Side-chain recognition between a minibinder and TsaE

The target is the tRNA threonylcarbamoyladenosine biosynthesis protein TsaE from a Dehalococcoidia bacterium: MRVSADAAGTVALGRCLADLLGPGDTVLLQGPLGSGKTTLAQGIAEGLGASAATSPTFVLIQEYRGGRLPVYHIDLYRIESEVEAWALGLTDYFYGDGVCLVEWPERAPALMPDDAVVIQIEFLDGEGRRLTFRATGPRSAEILRSFDERC

The starting design is a helical minibinder of 73 residues: SIDFSKVVNNARAYLATGDKKYARRIKEALERVVRESGSKKLKAILRLFMKNLDADDKKLIRDFAREFIRQYG

Computed backbone of the complex, before any changes:
Amino acid sequence: MRVSADAAGTVALGRCLADLLGPGDTVLLQGPLGSGKTTLAQGIAEGLGASAATSPTFVLIQEYRGGRLPVYHIDLYRIESEVEAWALGLTDYFYGDGVCLVEWPERAPALMPDDAVVIQIEFLDGEGRRLTFRATGPRSAEILRSFDERC
Amino acid sequence: SIDFSKVVNNARAYLATGDKKYARRIKEALERVVRESGSKKLKAILRLFMKNLDADDKKLIRDFAREFIRQYG
């Protein structure tokens, strides 16, 4: 568990985590609207050295380029069904060559990879946030062990 | 290469009839494909179908069938 005092603290956690990510890794971002999921995702993309593409190909997927790895920022808030998410190629991103950052993964639980880092973000007083990290498989557990040691 | 014809054929039959026996046959054929291929992608797709089948959501089962045929038919 970590506490962030403000958006800059959340970005800093994302940048540090980014150093530990590799091809095919997925980070699932959970928390209420406005909790900082997008801020954390942007921090991770920045830590990978990637910049947002000028136009997303799909409404719910923002691609970041130019860094160490492709970054696919996926926001499932407005998805109407899991079949729709599948039709947009969501599963191809998970098993590809980049890092997937998924907001609102509970909207498509059947399609989420078995092995992912899960981050729950909760409000604290003021601009503070509580971030709880969980691993769902051996690769995500390796990531979080390194995170606990280095960040 | 993976043979999707049994999944596709049962998907087409479900779309034509609405009969749940074809939805169960989609599941069985897809389970076989997943087992034989070891594909994590197809495993997730099977998980999606099983969720829709367990919920008995006819619209979602039809949407799945159409999308499977579009991608693999």

The site on the target combines nonpolar side chains (Val83, Trp86, Ala87, Tyr95, Ala110 and Leu111) with acidic ones (Glu82, Asp92 and Asp114). The binder meets it with helices 3 and 4. Binder residues Ile45, Leu48, Phe64, Glu67, Phe68 and Gln71 gather around Trp86, while lysines and an arginine on helix 3 pair with the acids.

All structures and binding outcomes here are predictions, with no measured affinity behind them. Each mutant is compared with the parent sequence, meaning the best design up to that point. Substitutions are always in the binder.

1. With tryptophan in place of Arg47, glutamine in place of Leu48 and tryptophan in place of Tyr72, computed binding goes down sharply. The model cannot place this mutant reliably. In the parent, Arg47 hydrogen-bonds to the target backbone at Ala110 and Met112 and pairs with Asp114, while Leu48 lies against Glu82, Val83, Trp86 and Leu111. Losing the charge or making the leucine site polar could each be costly.

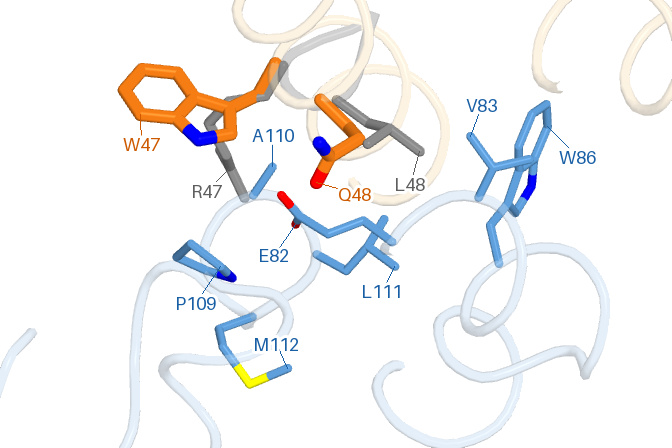
Tryptophan 47 and glutamine 48 overlaid on the parent's pose near target Trp86, Ala110, Leu111 and Met112, with old side chains gray, new ones orange and target residues blue. Only one of the repeated predictions is pictured each time, with dashes for its possible hydrogen bonds; the description keeps to bonds found in a majority of the models.

2. Glutamate in place of Lys41, valine in place of Ala44 and methionine in place of Arg70 give a mutant far inferior by the score. No dependable complex emerges. Lys41 forms a salt bridge with the target's Asp92, which a glutamate would probably repel. Ala44 and Arg70 only graze the target, and their share in the loss is unknown.

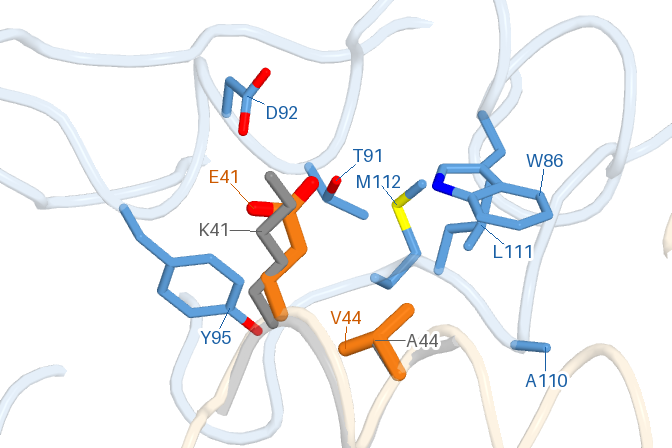
Glutamate 41 and valine 44 overlaid on the parent's pose near target Asp92, Tyr95, Ala110 and Leu111.

3. Isoleucine in place of Lys40, on its own, is expected to hurt greatly. The binder's position becomes uncertain. Lys40 rests against the target's Tyr95, and a long, flexible chain may suit that ring better than a short, branched one. The lost positive charge could also matter on this acidic surface.

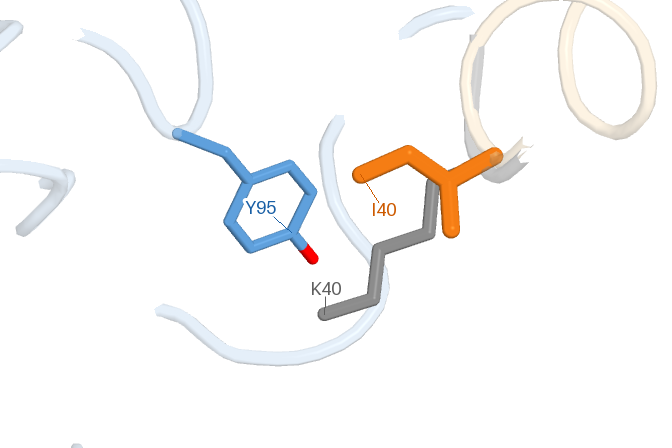
Isoleucine in place of Lys40, with target Tyr95.

4. A mutant with leucine in place of Lys41 and tyrosines in place of Glu67 and Gln71 is much less likely to bind, by the model. It has no well-defined docking position. Leucine cannot keep the salt bridge to the target's Asp92, and two added rings may crowd Trp86, which both replaced helix 4 residues touch.

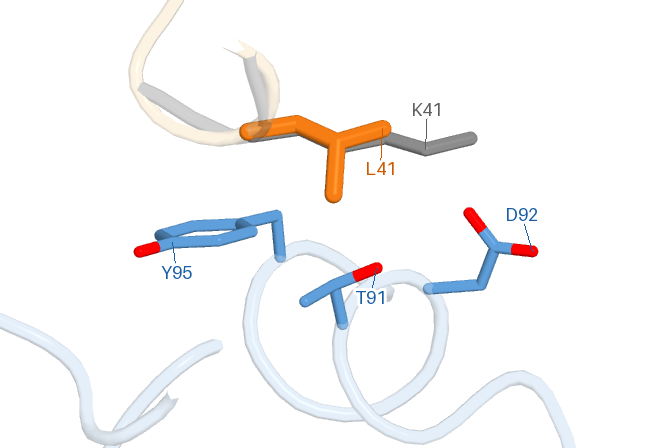
Leucine 41 overlaid on the parent's pose near target Thr91, Asp92 and Tyr95.

5. With valine in place of Ala44, glutamine in place of Arg47 and arginine in place of Leu48, the modelled interface deteriorates severely. No trustworthy arrangement is found. Glutamine lacks the charge that pairs Arg47 with the target's Asp114. Arginine at 48 would bring a charge among Val83, Trp86 and Leu111, a likely penalty even with Glu82 nearby.

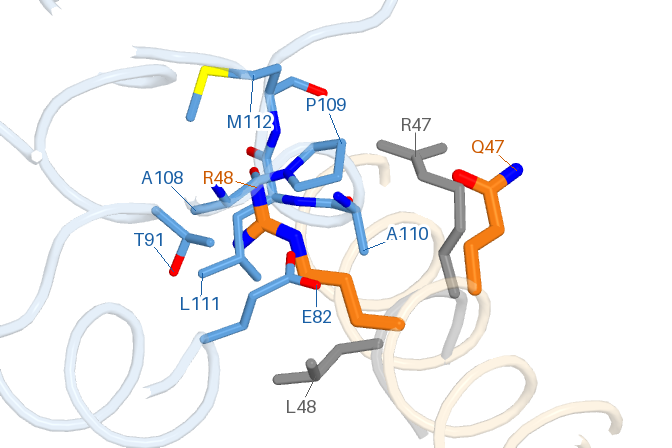
Arginine 48 and glutamine 47 overlaid on the parent's pose near target Glu82, Ala110, Leu111 and Met112.

6. Threonine in place of Tyr72 is inferior by the score. The tyrosine only brushes the target's Trp86, and threonine makes no lasting contact. So faint an interaction hardly explains the loss; the tyrosine may also support the binder's own fold.

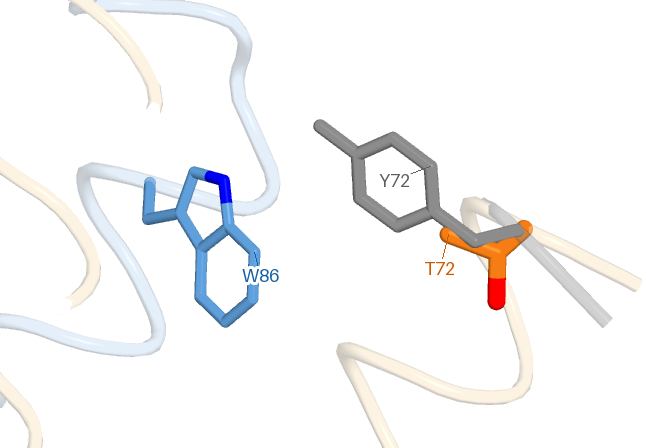
Threonine in place of Tyr72, with target Trp86.

7. With lysine in place of Ala13, computed binding goes up, and this mutant becomes the parent sequence. Neither residue makes steady contact with the target from this position in helix 1, so the contacts do not explain the gain. An effect on the fold or overall charge is possible.

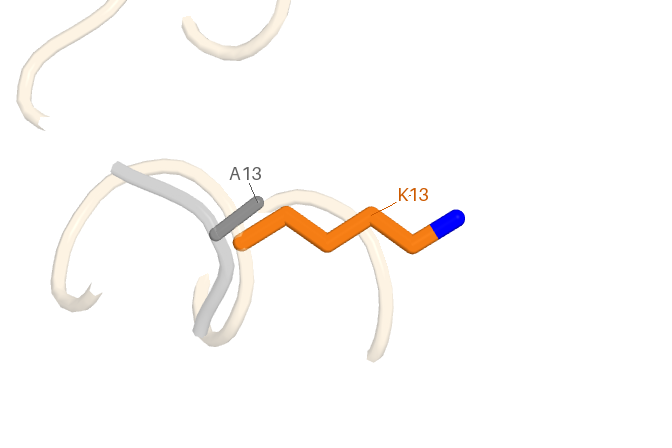
Lysine in place of Ala13, with no target residue near enough to be drawn.

8. Tyrosine in place of Lys41, alanine in place of Ile45 and arginine in place of Lys51 are together expected to hurt. Tyr41 gives up the lysine's contacts with target Thr91, Asp92 and Tyr95, instead lying against Trp86 and making a backbone hydrogen bond with it. Ala45 still touches Trp86, and Arg51 keeps the salt bridge to Glu82 while reaching Pro109. Elsewhere, binder Ala44 gains Thr91, but Lys40 loses Tyr95, Lys43 loses Asp114, and Arg47 no longer nestles against Ala110. The new contacts apparently do not repay these losses.

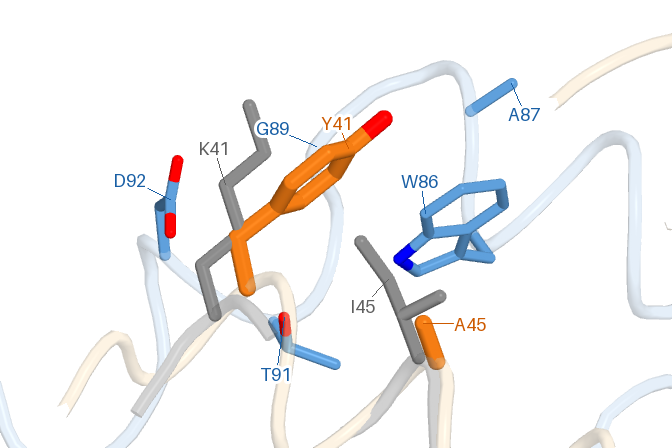
Tyrosine 41 and alanine 45 near target Trp86, Thr91 and Asp92, with the parent overlaid on the new pose.

9. With glutamate in place of Ala16, leucine in place of Ala65 and arginine in place of Gln71, the modelled interface improves. All three pass into the parent sequence. Gln71 simply leans on the target's Trp86, whereas Arg71 also hydrogen-bonds to its backbone and forms a salt bridge with Asp92. A long chain with a cationic tip suits an aromatic residue beside an acid. Arg71 is the likeliest contributor, although indirect effects from positions 16 and 65, both out of contact, cannot be excluded.

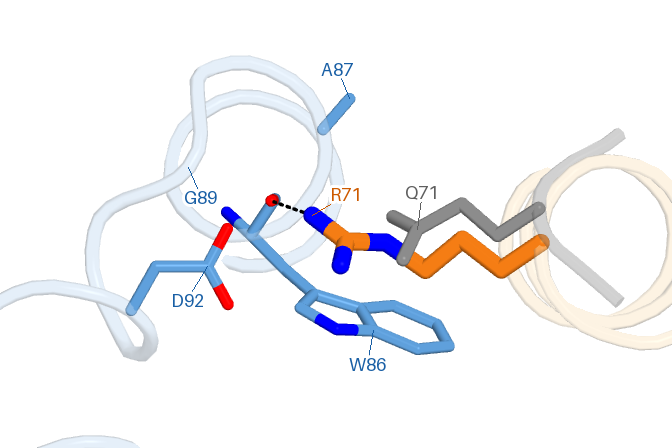
Arginine in place of Gln71, with target Trp86, Ala87, Gly89 and Asp92.

10. Serine in place of Leu48, tyrosine in place of Lys51 and serine in place of Glu67 make the mutant far inferior by the score. Its placement is unreliable. Small polar serines would cover less of target Val83 and Leu111 from position 48, and less of Trp86 and Ala87 from position 67. Tyrosine also forfeits the salt bridge to Glu82.

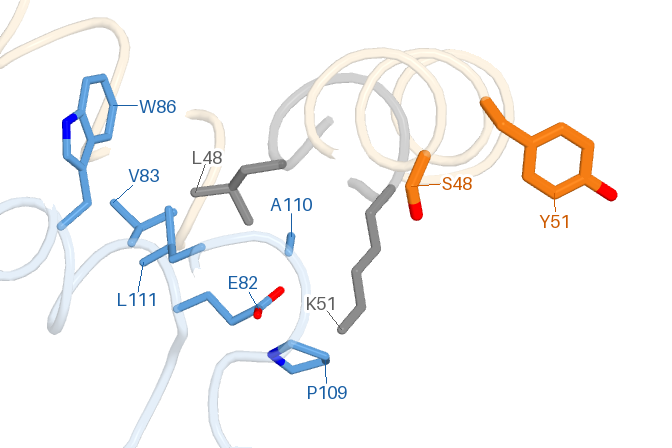
Serine 48 and tyrosine 51 overlaid on the parent's pose near target Glu82, Val83, Trp86 and Leu111.

11. With methionine in place of Arg47, histidine in place of Phe64 and leucine in place of Glu67, computed binding goes down steeply. The model settles on no credible complex. Methionine cannot reproduce the arginine's hydrogen bonds or salt bridge, and histidine offers the target's Trp86 a smaller, more polar ring. Leucine alters another neighbor of Trp86, so the causes cannot be separated.

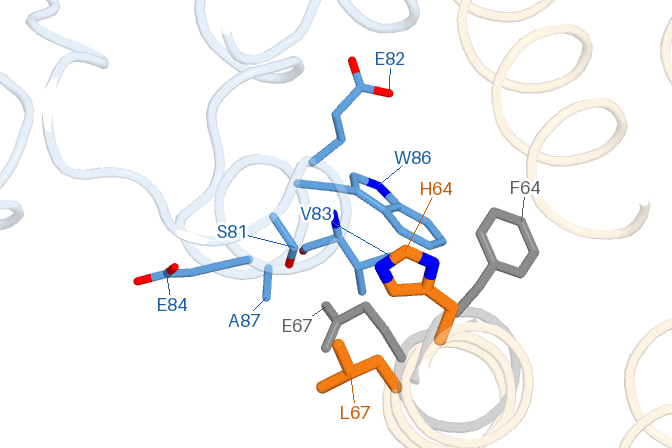
Leucine 67 and histidine 64 overlaid on the parent's pose near target Val83, Trp86 and Ala87.

12. A mutant carrying asparagine in place of Asp63, histidine in place of Arg70 and phenylalanine in place of Tyr72 is far less likely to bind, by the model. No secure docking position remains. Asp63 lies against the target's Val83, while the other two residues scarcely reach Ala87 and Trp86. These modest contacts leave the size of the loss unexplained.

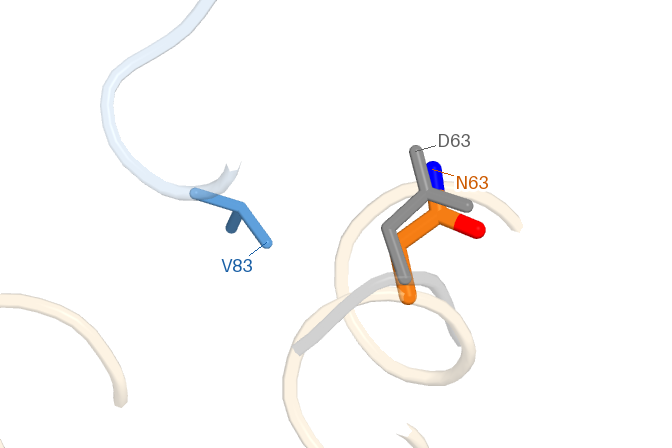
Asparagine in place of Asp63, with target Val83.

13. Threonine in place of Lys41, arginine in place of Lys43 and isoleucine in place of Arg71 are expected to hurt badly. The predicted arrangement is doubtful. Lys41 and Arg71 both pair with the target's Asp92, and neither replacement can do so. This seems a likelier cause than the substitution at 43, which retains a positive charge for Asp114.

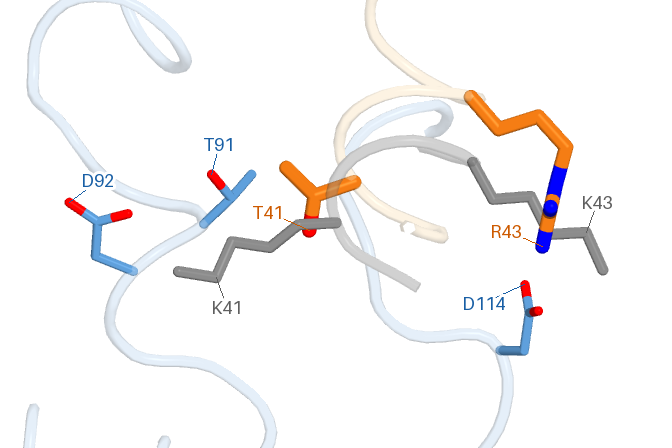
Threonine in place of Lys41 and arginine in place of Lys43, with target Thr91, Asp92 and Asp114.

14. With alanine in place of Glu16, glutamate in place of Asp54 and glutamine in place of Arg71, the modelled interface deteriorates. Glutamine still touches the target's Trp86 but lacks the backbone hydrogen bond and the salt bridge to Asp92. Positions 16 and 54 have no steady target contact, so the result supports a role for Arg71 without isolating it.

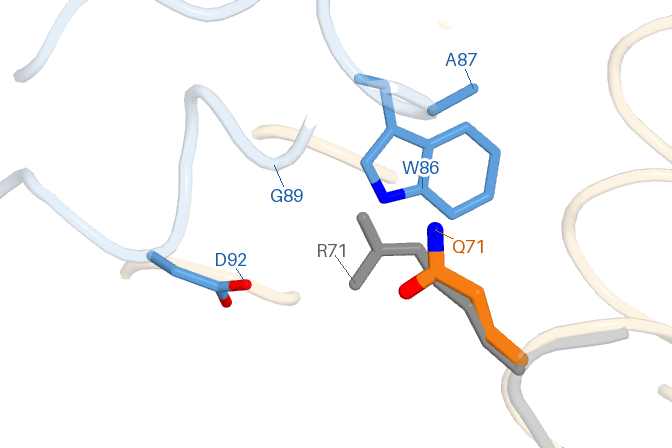
Glutamine in place of Arg71, with target Trp86, Ala87, Gly89 and Asp92.

15. Proline in place of Ile2, leucine in place of Asn52 and glutamate in place of Lys58 give a mutant superior by the score. It becomes the parent sequence. Positions 2 and 58 stay out of contact, and Leu52, like the asparagine, only skims the target's Val83. However, binder Leu60 now settles against Ser81 and Val83 as Asp63 draws away from Val83. A nonpolar partner probably suits that valine better, though the shift cannot be assigned to any one substitution.

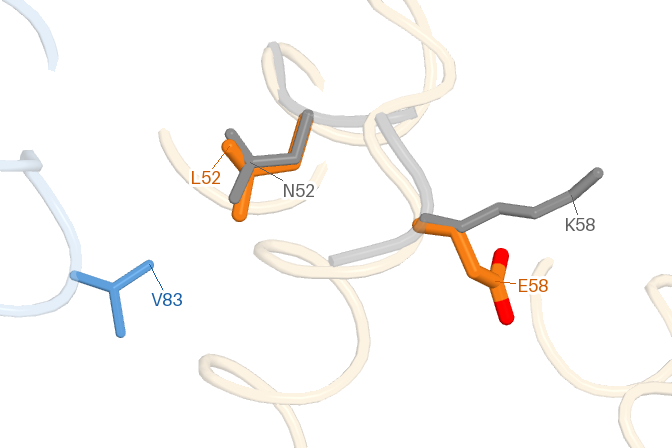
Leucine in place of Asn52 and glutamate in place of Lys58, with target Val83.

16. With leucine in place of Arg47, asparagine in place of Asp63 and proline in place of Glu67, computed binding goes down markedly. Leu47 keeps none of the arginine's contacts with target Ala110, Met112 and Asp114. Pro67 retains Ala87 but loses Trp86, and may distort helix 4; position 63 still only grazes Val83. Binder Lys43 also loses Asp114, and Leu48 loses Val83 and Ala110. Closer contact between Leu52 and Val83, and a backbone hydrogen bond between Phe64 and Trp86, apparently cannot compensate.

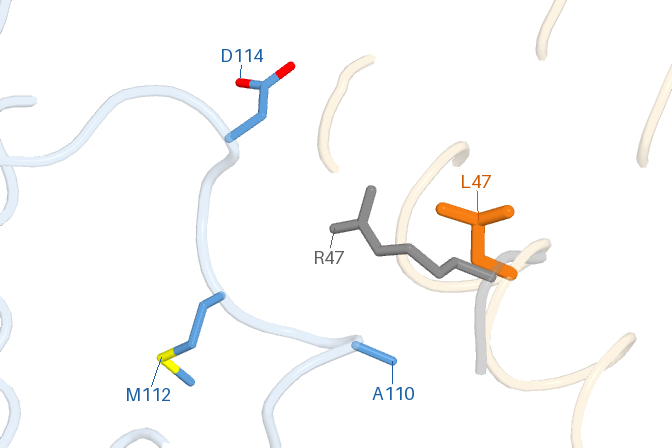
Leucine in place of Arg47, with target Ala110, Met112 and Asp114.

17. Alanine in place of Glu16, phenylalanine in place of Leu30 and glutamate in place of Asp63 leave computed binding about level, and the parent sequence is kept. Positions 16 and 30 remain out of contact, and either acid at 63 just brushes the target's Val83. Binder Leu48 loses its contact with Trp86 at no evident net cost. The tolerance of Ala16 here further points to Arg71 as the important loss in mutant 14.

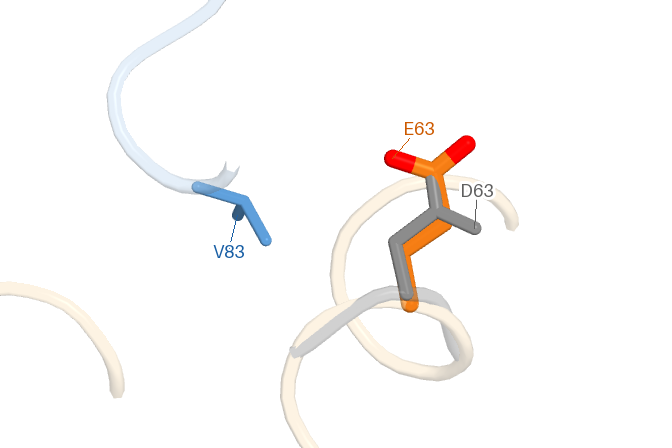
Glutamate in place of Asp63, with target Val83.

The best design overall is mutant 15, which is far superior to the starting design by the score and has a confidently predicted interface. It carries Pro2, Lys13, Glu16, Leu52, Glu58, Leu65 and Arg71.

Its sequence is: SPDFSKVVNNARKYLETGDKKYARRIKEALERVVRESGSKKLKAILRLFMKLLDADDEKLIRDFLREFIRRYG

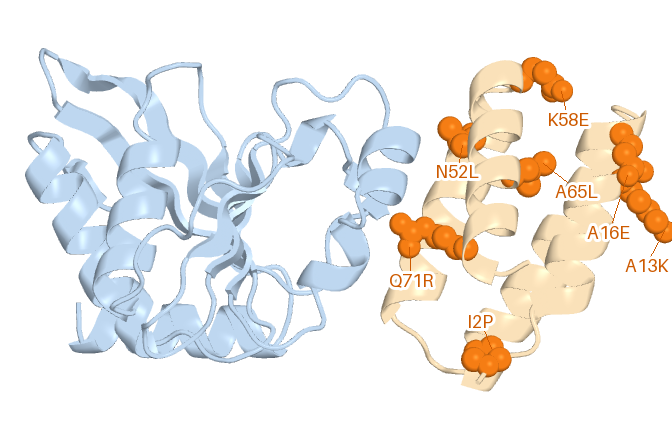
The whole final complex, with the target pale blue, the binder pale orange and side chains that differ from the start as orange spheres.

The predictions favor a nonpolar center bordered by positive charges. At the center, binder Ile45, Leu48, Phe64 and Phe68 surround the target's Trp86, joined by the side chain of Glu67. Leu48 also spans Val83, Ala110 and Leu111, with Ala44 beside Leu111 and Leu60 against Ser81 and Val83. At the border, long basic side chains meet the target's acids: Lys41 and Arg71 pair with Asp92, Lys43 and Arg47 with Asp114, and Lys51 with Glu82. Both arginines also hydrogen-bond to the target backbone, and Lys40 covers Tyr95.

The model disfavors isoleucine at 40 and threonine at 72, and favors lysine at 13, each tested alone. Other cautions rest on combined substitutions: avoid removing the positive charge at 41, 47 or 71, putting a polar residue at 48, or replacing Glu67. Gains in predicted binding can also come from positions that never touch the target.